Engineer: The binder covers a mostly helical surface of the FAD assembly factor SdhE from Acetobacter, where arginines lie beside a phenylalanine and a histidine.

The target sequence is: MQDNFTASSPSSSSSASGVAEDNLAARRRRLKFRANHRGTFETDILIGGFVEANADTMTAEELTDMENILEMPDPELTDWLFGRLPLPEEKATPMLRRMVEDSRIRRGG

The starting minibinder, 83 residues long, is: SEIERRIKEVEEMIDRLKKLIEKIRAVIRKGVPPDEDVRRYFRKLAEIFGEPPPYEEGLKVLSKIVDGLFEQELKLLAELAAQ

Predicted complex (target, then binder):
């Protein structure tokens, strides 16, 4: 008897945890796309670069934080990421603070 | 299942459209002449808008379409989880 299986149906072997992992994988793929397709070269580099480097290790909570950040208008995000304006406390989330600090480091200060 | 088949179709469409996005980016950023896929897409946009939009606007429209397909995929995954 071959195992040939069979192999077959790994996609059909989705347990509840496998479906949850498929959902997270889809969320990460969407996040990477959104971050890399914001419409300017500068935002694609800063925001896309951060998301590409970090999305695969973000928790579900961190993904939600990042998804919400990407709903913000690009002029506001770029002002914070380029250091033109300080990050307002009422908008700061853990992920947004990480992203602003990463941008500062990658720009070389 | 039927939901899984639809997920695969959505993923395949996303992949095709992402390739089209990269072609339009090459036109904008590198000055590469548009190929037939890019020209066909902009002809469709011209039918919708009455004239072909600038490449940058056509790219924005396409990016929104792809993001909508990602959203559709997530909804299908949620439906699959509810089975």

How do they meet?

Analyst: Binder helices 1 and 3 surround target F33 with K18, I21, S63, V66 and F70. Binder L74 and L77 continue along the target helix, and salt bridges reach target R29, R30 and D44. Every structure and binding effect here is computed, not measured.

Engineer: Take that design as the reference, to be succeeded by any mutant that improves on it. What does K to E at position 18 do?

Analyst: The modelled interaction gets stronger, making this the reference. On binder helix 1, K18 lies against target F33, whereas E18 forms a salt bridge with target R29. Binder D15 also pairs with that arginine as E11 and E73 let go. An acid plausibly suits this positive neighbourhood better.

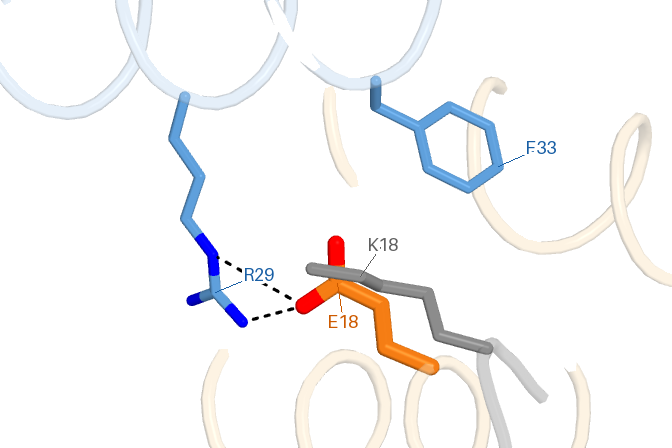
K to E at position 18 near target R29 and F33, with the old side chain gray, the new one orange and target residues blue. These views use one predicted model apiece and draw its polar contacts as dashes; the text goes by what most predictions agree on, which may be fewer bonds.

Engineer: And E to K at position 4?

Analyst: Predicted binding is essentially unchanged, so the reference stays. Binder E4 only grazes target S13 and S14, and K4 finds no lasting partner, so there seems little to lose.

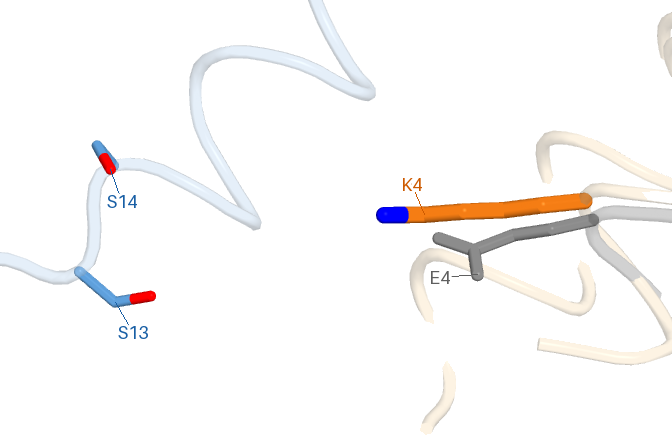
E to K at position 4, with target S13 and S14.

Engineer: What about R to K at position 29 with L to Q at position 77?

Analyst: The pair is predicted to weaken binding greatly. Binder R29's salt bridge to target D44 disappears with lysine. On helix 3, Q77 still meets target D22, but puts a polar amide where leucine offers hydrocarbon. Either replacement could be responsible.

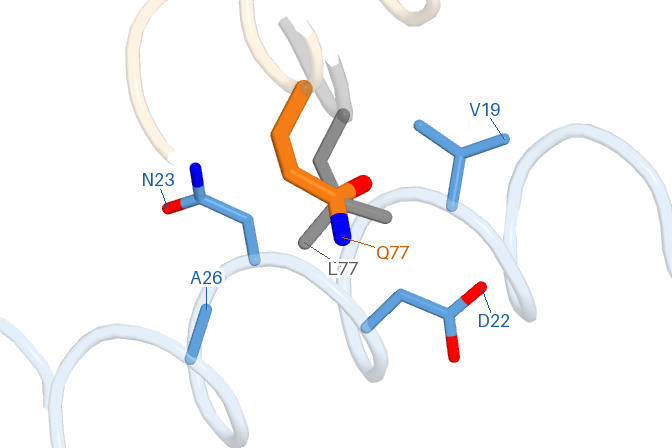
L to Q at position 77, with target V19, D22, N23 and A26.

Engineer: V to M at position 66, plus L to V at position 77?

Analyst: The modelled interaction gets much weaker. In the reference, binder V66 rests on target F33 and L77 on target D22. The mutant cannot be placed reliably, so crowding by the longer methionine and lost reach with the shorter valine are only guesses.

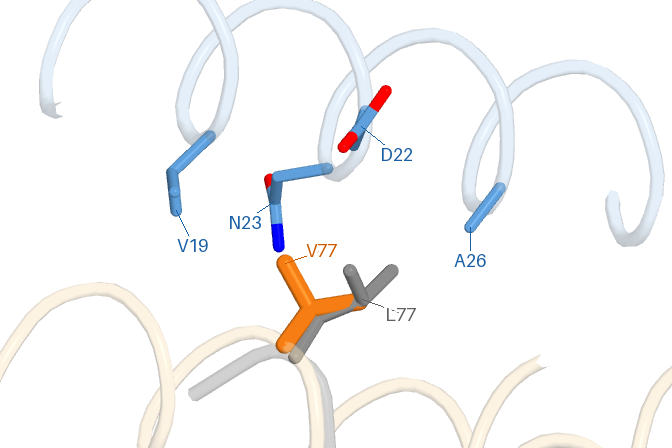
L to V at position 77, with target V19, D22, N23 and A26.

Engineer: How do E to W at position 22 and L to D at position 74 fare?

Analyst: They are predicted to diminish binding sharply. Binder E22 only brushes target H37, while L74 covers target A26 and R27. No dependable arrangement emerges for the mutant. A charge against alanine could be costly, though the bulky tryptophan may contribute.

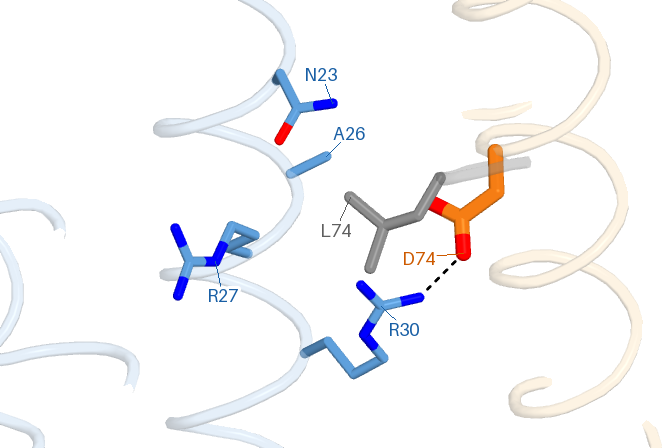
L to D at position 74, with target N23, A26, R27 and R30.

Engineer: Suppose we combine I to E at position 14, R to K at position 25 and V to T at position 66.

Analyst: That is predicted to weaken binding severely. In the reference, binder I14 skims target R29, and V66 touches target F33. Binder R25 hydrogen-bonds to target H37 and the N36 backbone, and pairs with D44. The replacements make two hydrophobic positions polar and remove arginine's branched hydrogen-bonding tip, but without a trustworthy complex the cause stays open.

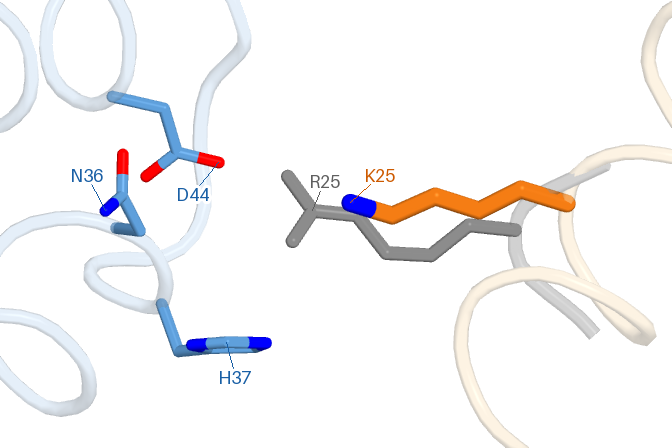
R to K at position 25, laid onto the earlier design's pose, with target N36, H37 and D44.

Engineer: What of E to K at position 11, I to V at position 21 and S to Y at position 63?

Analyst: Together they are predicted to boost binding, and all three enter the reference. Binder S63 touches target F33, while the larger Y63 ring spans F33 and H37. Binder V21 keeps isoleucine's contact with F33, and position 11 has no steady partner either way. Elsewhere, binder E73 settles against target A26, and R25 loses its bond to the target N36 backbone. Tyrosine's wider coverage is an appealing explanation, but it is not isolated.

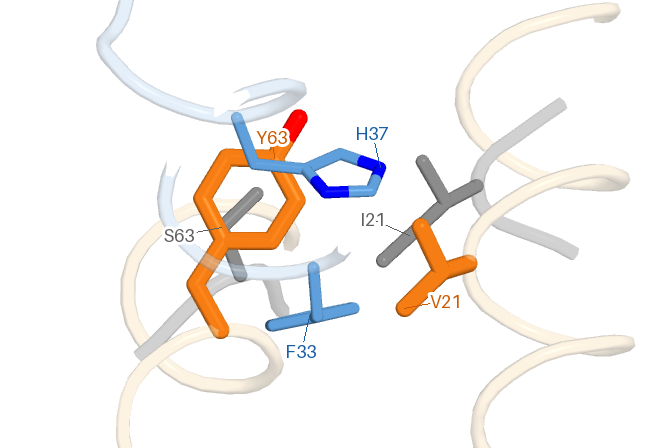
S to Y at position 63 and I to V at position 21, with target F33 and H37.

Engineer: Then E to K at position 22, R to K at position 25 and R to E at position 29?

Analyst: The modelled interaction holds about level, and the reference stands. Binder K25 still leans on target H37, without arginine's hydrogen bond to it or salt bridge to D44. Position 22 loses a faint touch on H37. Binder R29 by now only grazes target F41, as does its replacement. These polar contacts appear dispensable, unless the effects offset each other.

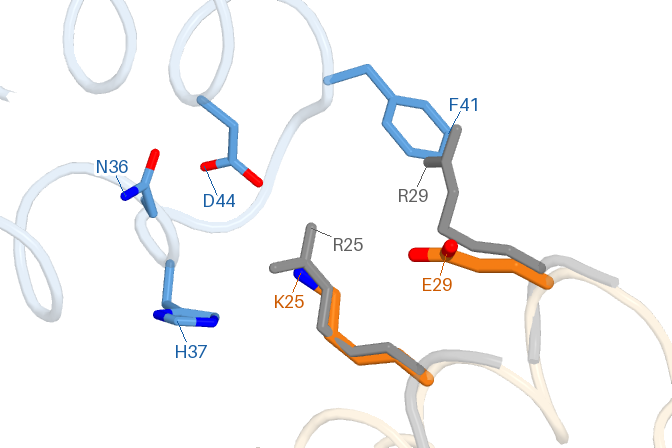
R to K at position 25 and R to E at position 29, with target N36, H37, F41 and D44.

Engineer: How about D to Y at position 67 and L to V at position 74?

Analyst: The modelled interaction gets far weaker. Binder Y67 lies against target R30 and R34 but cannot keep aspartate's salt bridge to R30. Binder V74 retains target A26 and R27 and adds R30, while L77 gains target N23. The added contacts apparently cannot make up for losing the charge pair, leucine's fit, or both.

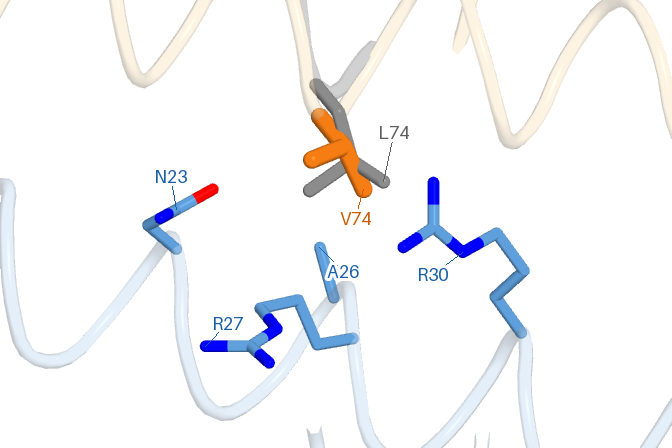
L to V at position 74, with target N23, A26, R27 and R30.

Engineer: E to L at position 18, together with L to V at position 77?

Analyst: This mutant is predicted to diminish binding heavily. Binder E18 touches target F33 in this reference and pairs with target R29; leucine keeps only the former contact, and binder E73 takes up the arginine. Binder V21 loses F33, while V77 keeps target D22 and adds N23. Both mutants carrying V77 fare badly, which casts suspicion on it without isolating it.

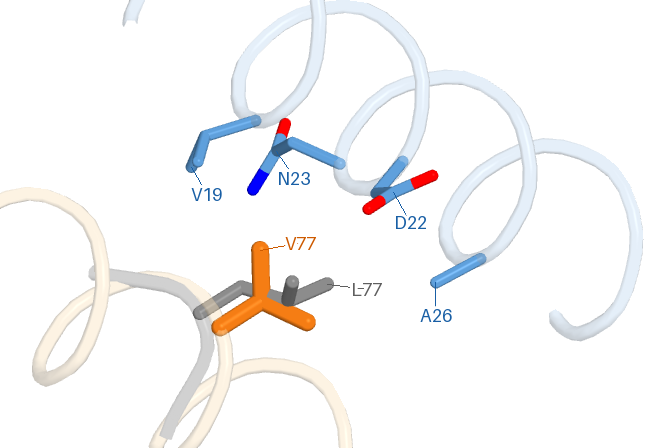
L to V at position 77, with target V19, D22, N23 and A26.

Engineer: What does R to K at position 25 do alone?

Analyst: It leaves predicted binding about the same, and arginine stays. Lysine again rests on target H37 while giving up the hydrogen bond and the salt bridge to target D44. Those bonds seem to add little here, which hints that positions 14 or 66 explain the earlier triple mutant's loss, albeit in a different reference.

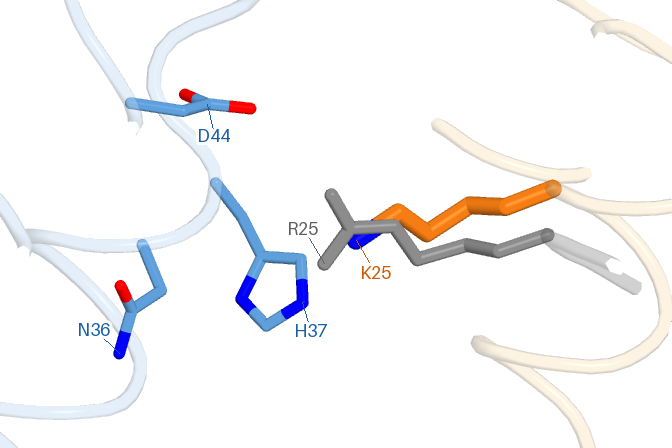
R to K at position 25, with target N36, H37 and D44.

Engineer: And K to E at position 11 with R to I at position 29?

Analyst: The modelled interaction hardly moves, so neither is kept. Neither charge at binder position 11 finds a steady partner, and I29 gives up only a glancing touch on target F41. This suggests K11 is not what drives the earlier gain.

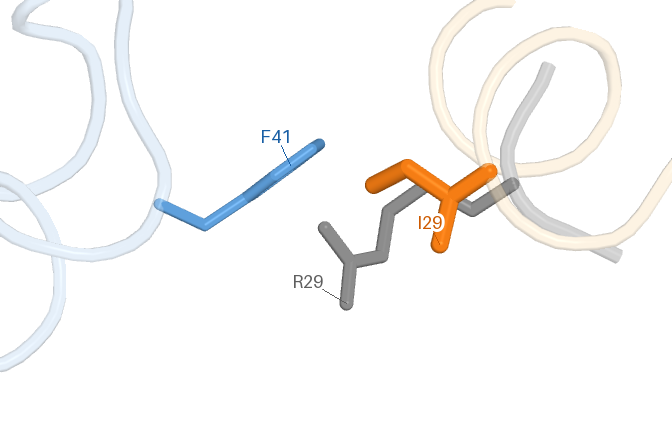
R to I at position 29, with target F41.

Engineer: Consider R to K at position 29, Y to H at position 63 and F to W at position 70.

Analyst: Those are predicted to weaken binding drastically, with no reliable placement on the target. Binder R29 is marginal in the reference, but Y63 covers target F33 and H37, and F70 nestles among target R29, R30 and F33. Ring size and shape may matter beyond simply being aromatic, though the effects cannot be separated.

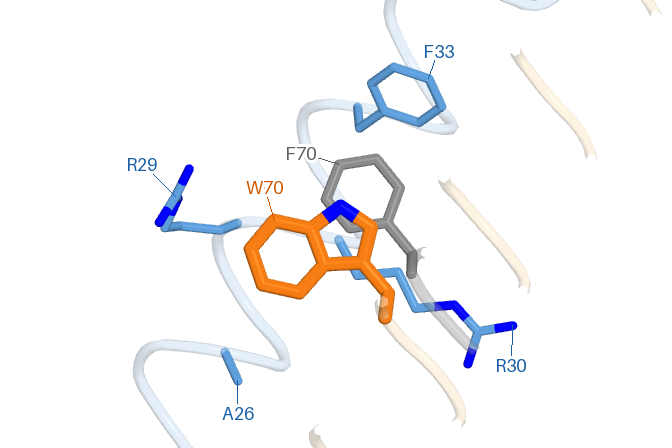
F to W at position 70, with target A26, R29, R30 and F33.

Engineer: K to W at position 11 and Q to S at position 83?

Analyst: The modelled interaction gets weaker. Unlike lysine, binder W11 reaches target P10, while position 83, at the binder's tail, has no steady contact before or after. The contacts do not explain the loss.

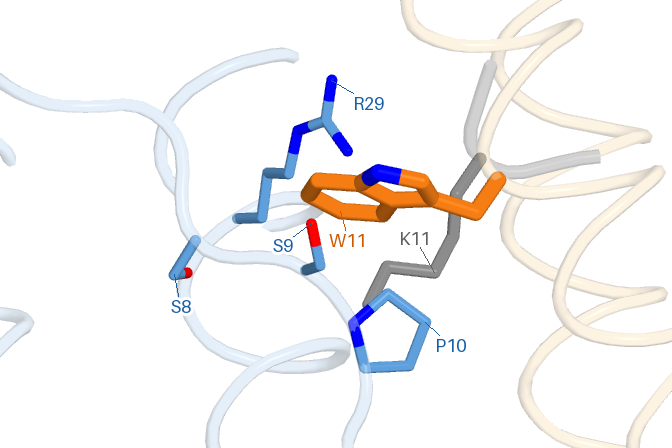
K to W at position 11, with target S8, S9, P10 and R29.

Engineer: What happens with I to D at position 14 and R to E at position 29?

Analyst: They are predicted to strengthen binding, and this mutant becomes the reference. Binder D14 skims target R29 just as isoleucine does, and E29 loses a light touch on target F41. Target R29 trades its salt bridges with binder D15 and E18 for one with E73, and has the like-charged binder K11 nearby. These contacts offer no clear reason; a more negative binder may simply suit an arginine-rich surface.

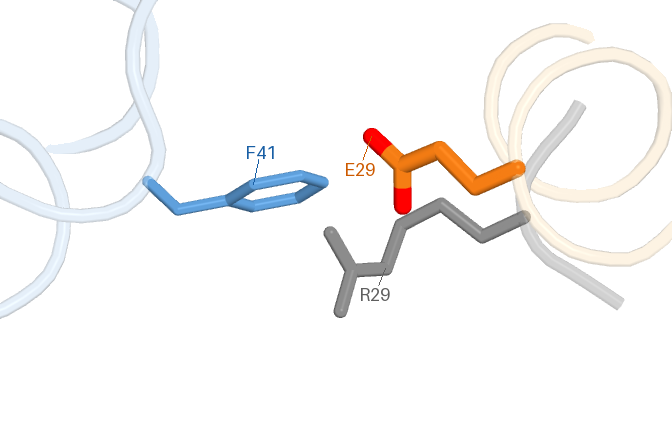
R to E at position 29, with target F41.

Engineer: And Y to D at position 63?

Analyst: That alone is predicted to diminish binding greatly. The ring covering target F33 and H37 is gone, and the binder has no convincing placement. A small charged side chain probably cannot cover those rings, however useful acids are elsewhere.

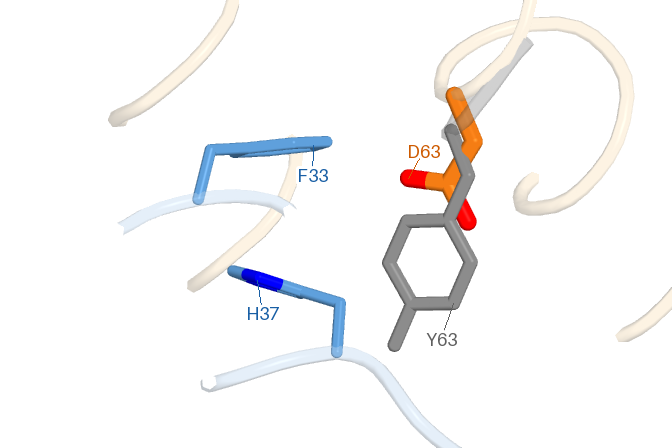
Y to D at position 63, with target F33 and H37.

Engineer: What about Y to N at position 63 with E to L at position 73?

Analyst: Again the modelled interaction gets much weaker, and the arrangement is uncertain. Besides the tyrosine, this removes binder E73, which touches target A26 and pairs with target R29. Every mutant replacing Y63 fares badly, consistent with a need for its large ring, although L73 may add to the damage.

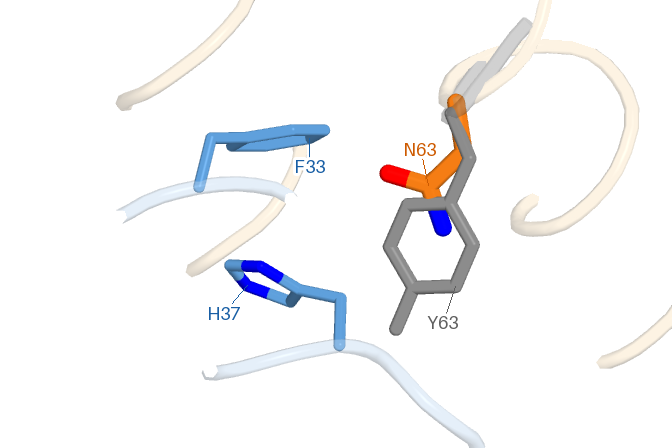
Y to N at position 63, laid onto the earlier design's pose, with target F33 and H37.

Engineer: How does L to M at position 77 fare?

Analyst: It is predicted to weaken binding by a wide margin. Binder L77 meets target D22, and methionine adds N23 and A26, while distant binder E4 loses a hydrogen bond to target S14. The contacts hardly explain so large a loss. With glutamine and valine also appearing in poor mutants, leucine's particular shape may matter.

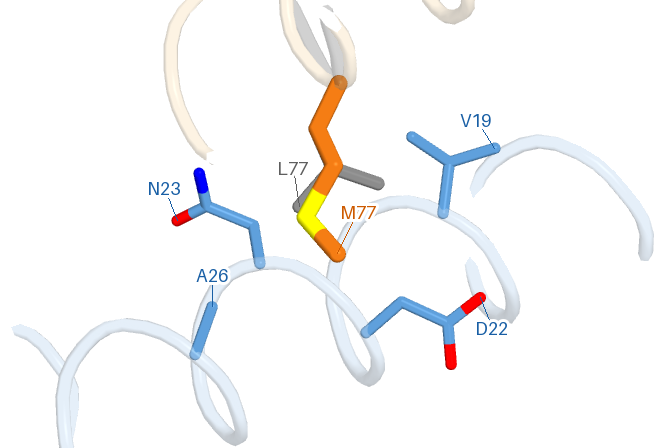
L to M at position 77, with target V19, D22, N23 and A26.

Engineer: Which design comes out best overall?

Analyst: The current reference, with E to K at position 11, I to D at position 14, K to E at position 18, I to V at position 21, R to E at position 29 and S to Y at position 63. Its modelled interaction is far stronger than the starting design's, and its interface is predicted with confidence.

Its sequence is: SEIERRIKEVKEMDDRLEKLVEKIRAVIEKGVPPDEDVRRYFRKLAEIFGEPPPYEEGLKVLYKIVDGLFEQELKLLAELAAQ

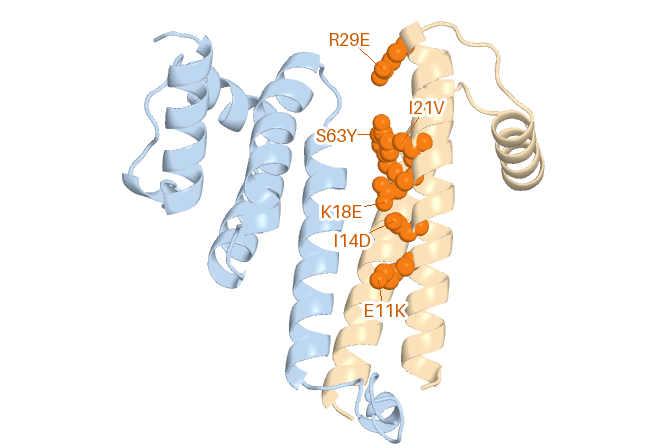
The whole final complex, with the target pale blue, the binder pale orange and side chains that differ from the start as orange spheres.

Engineer: So what does this target want from a binder?

Analyst: The predictions favor a largely hydrophobic cradle around target F33, built from binder V21, V66, F70 and a tyrosine at 63 that also reaches target H37. They favor leucines at 74 and 77, against target A26 and D22. Single replacements support Y63 and L77 directly; the others rest on combined mutants.

They also favor acids around that core, with binder D67 facing target R30 and R34, E71 facing R30, E73 facing R29, and glutamate over lysine at 18. Binder positions 4 and 29 appear tolerant, and 25 accepts lysine. They argue against small polar residues at 63, even a conservative replacement at 77 and, less certainly, losing the acid at 67 or changing size or polarity at 66, 70 and 74.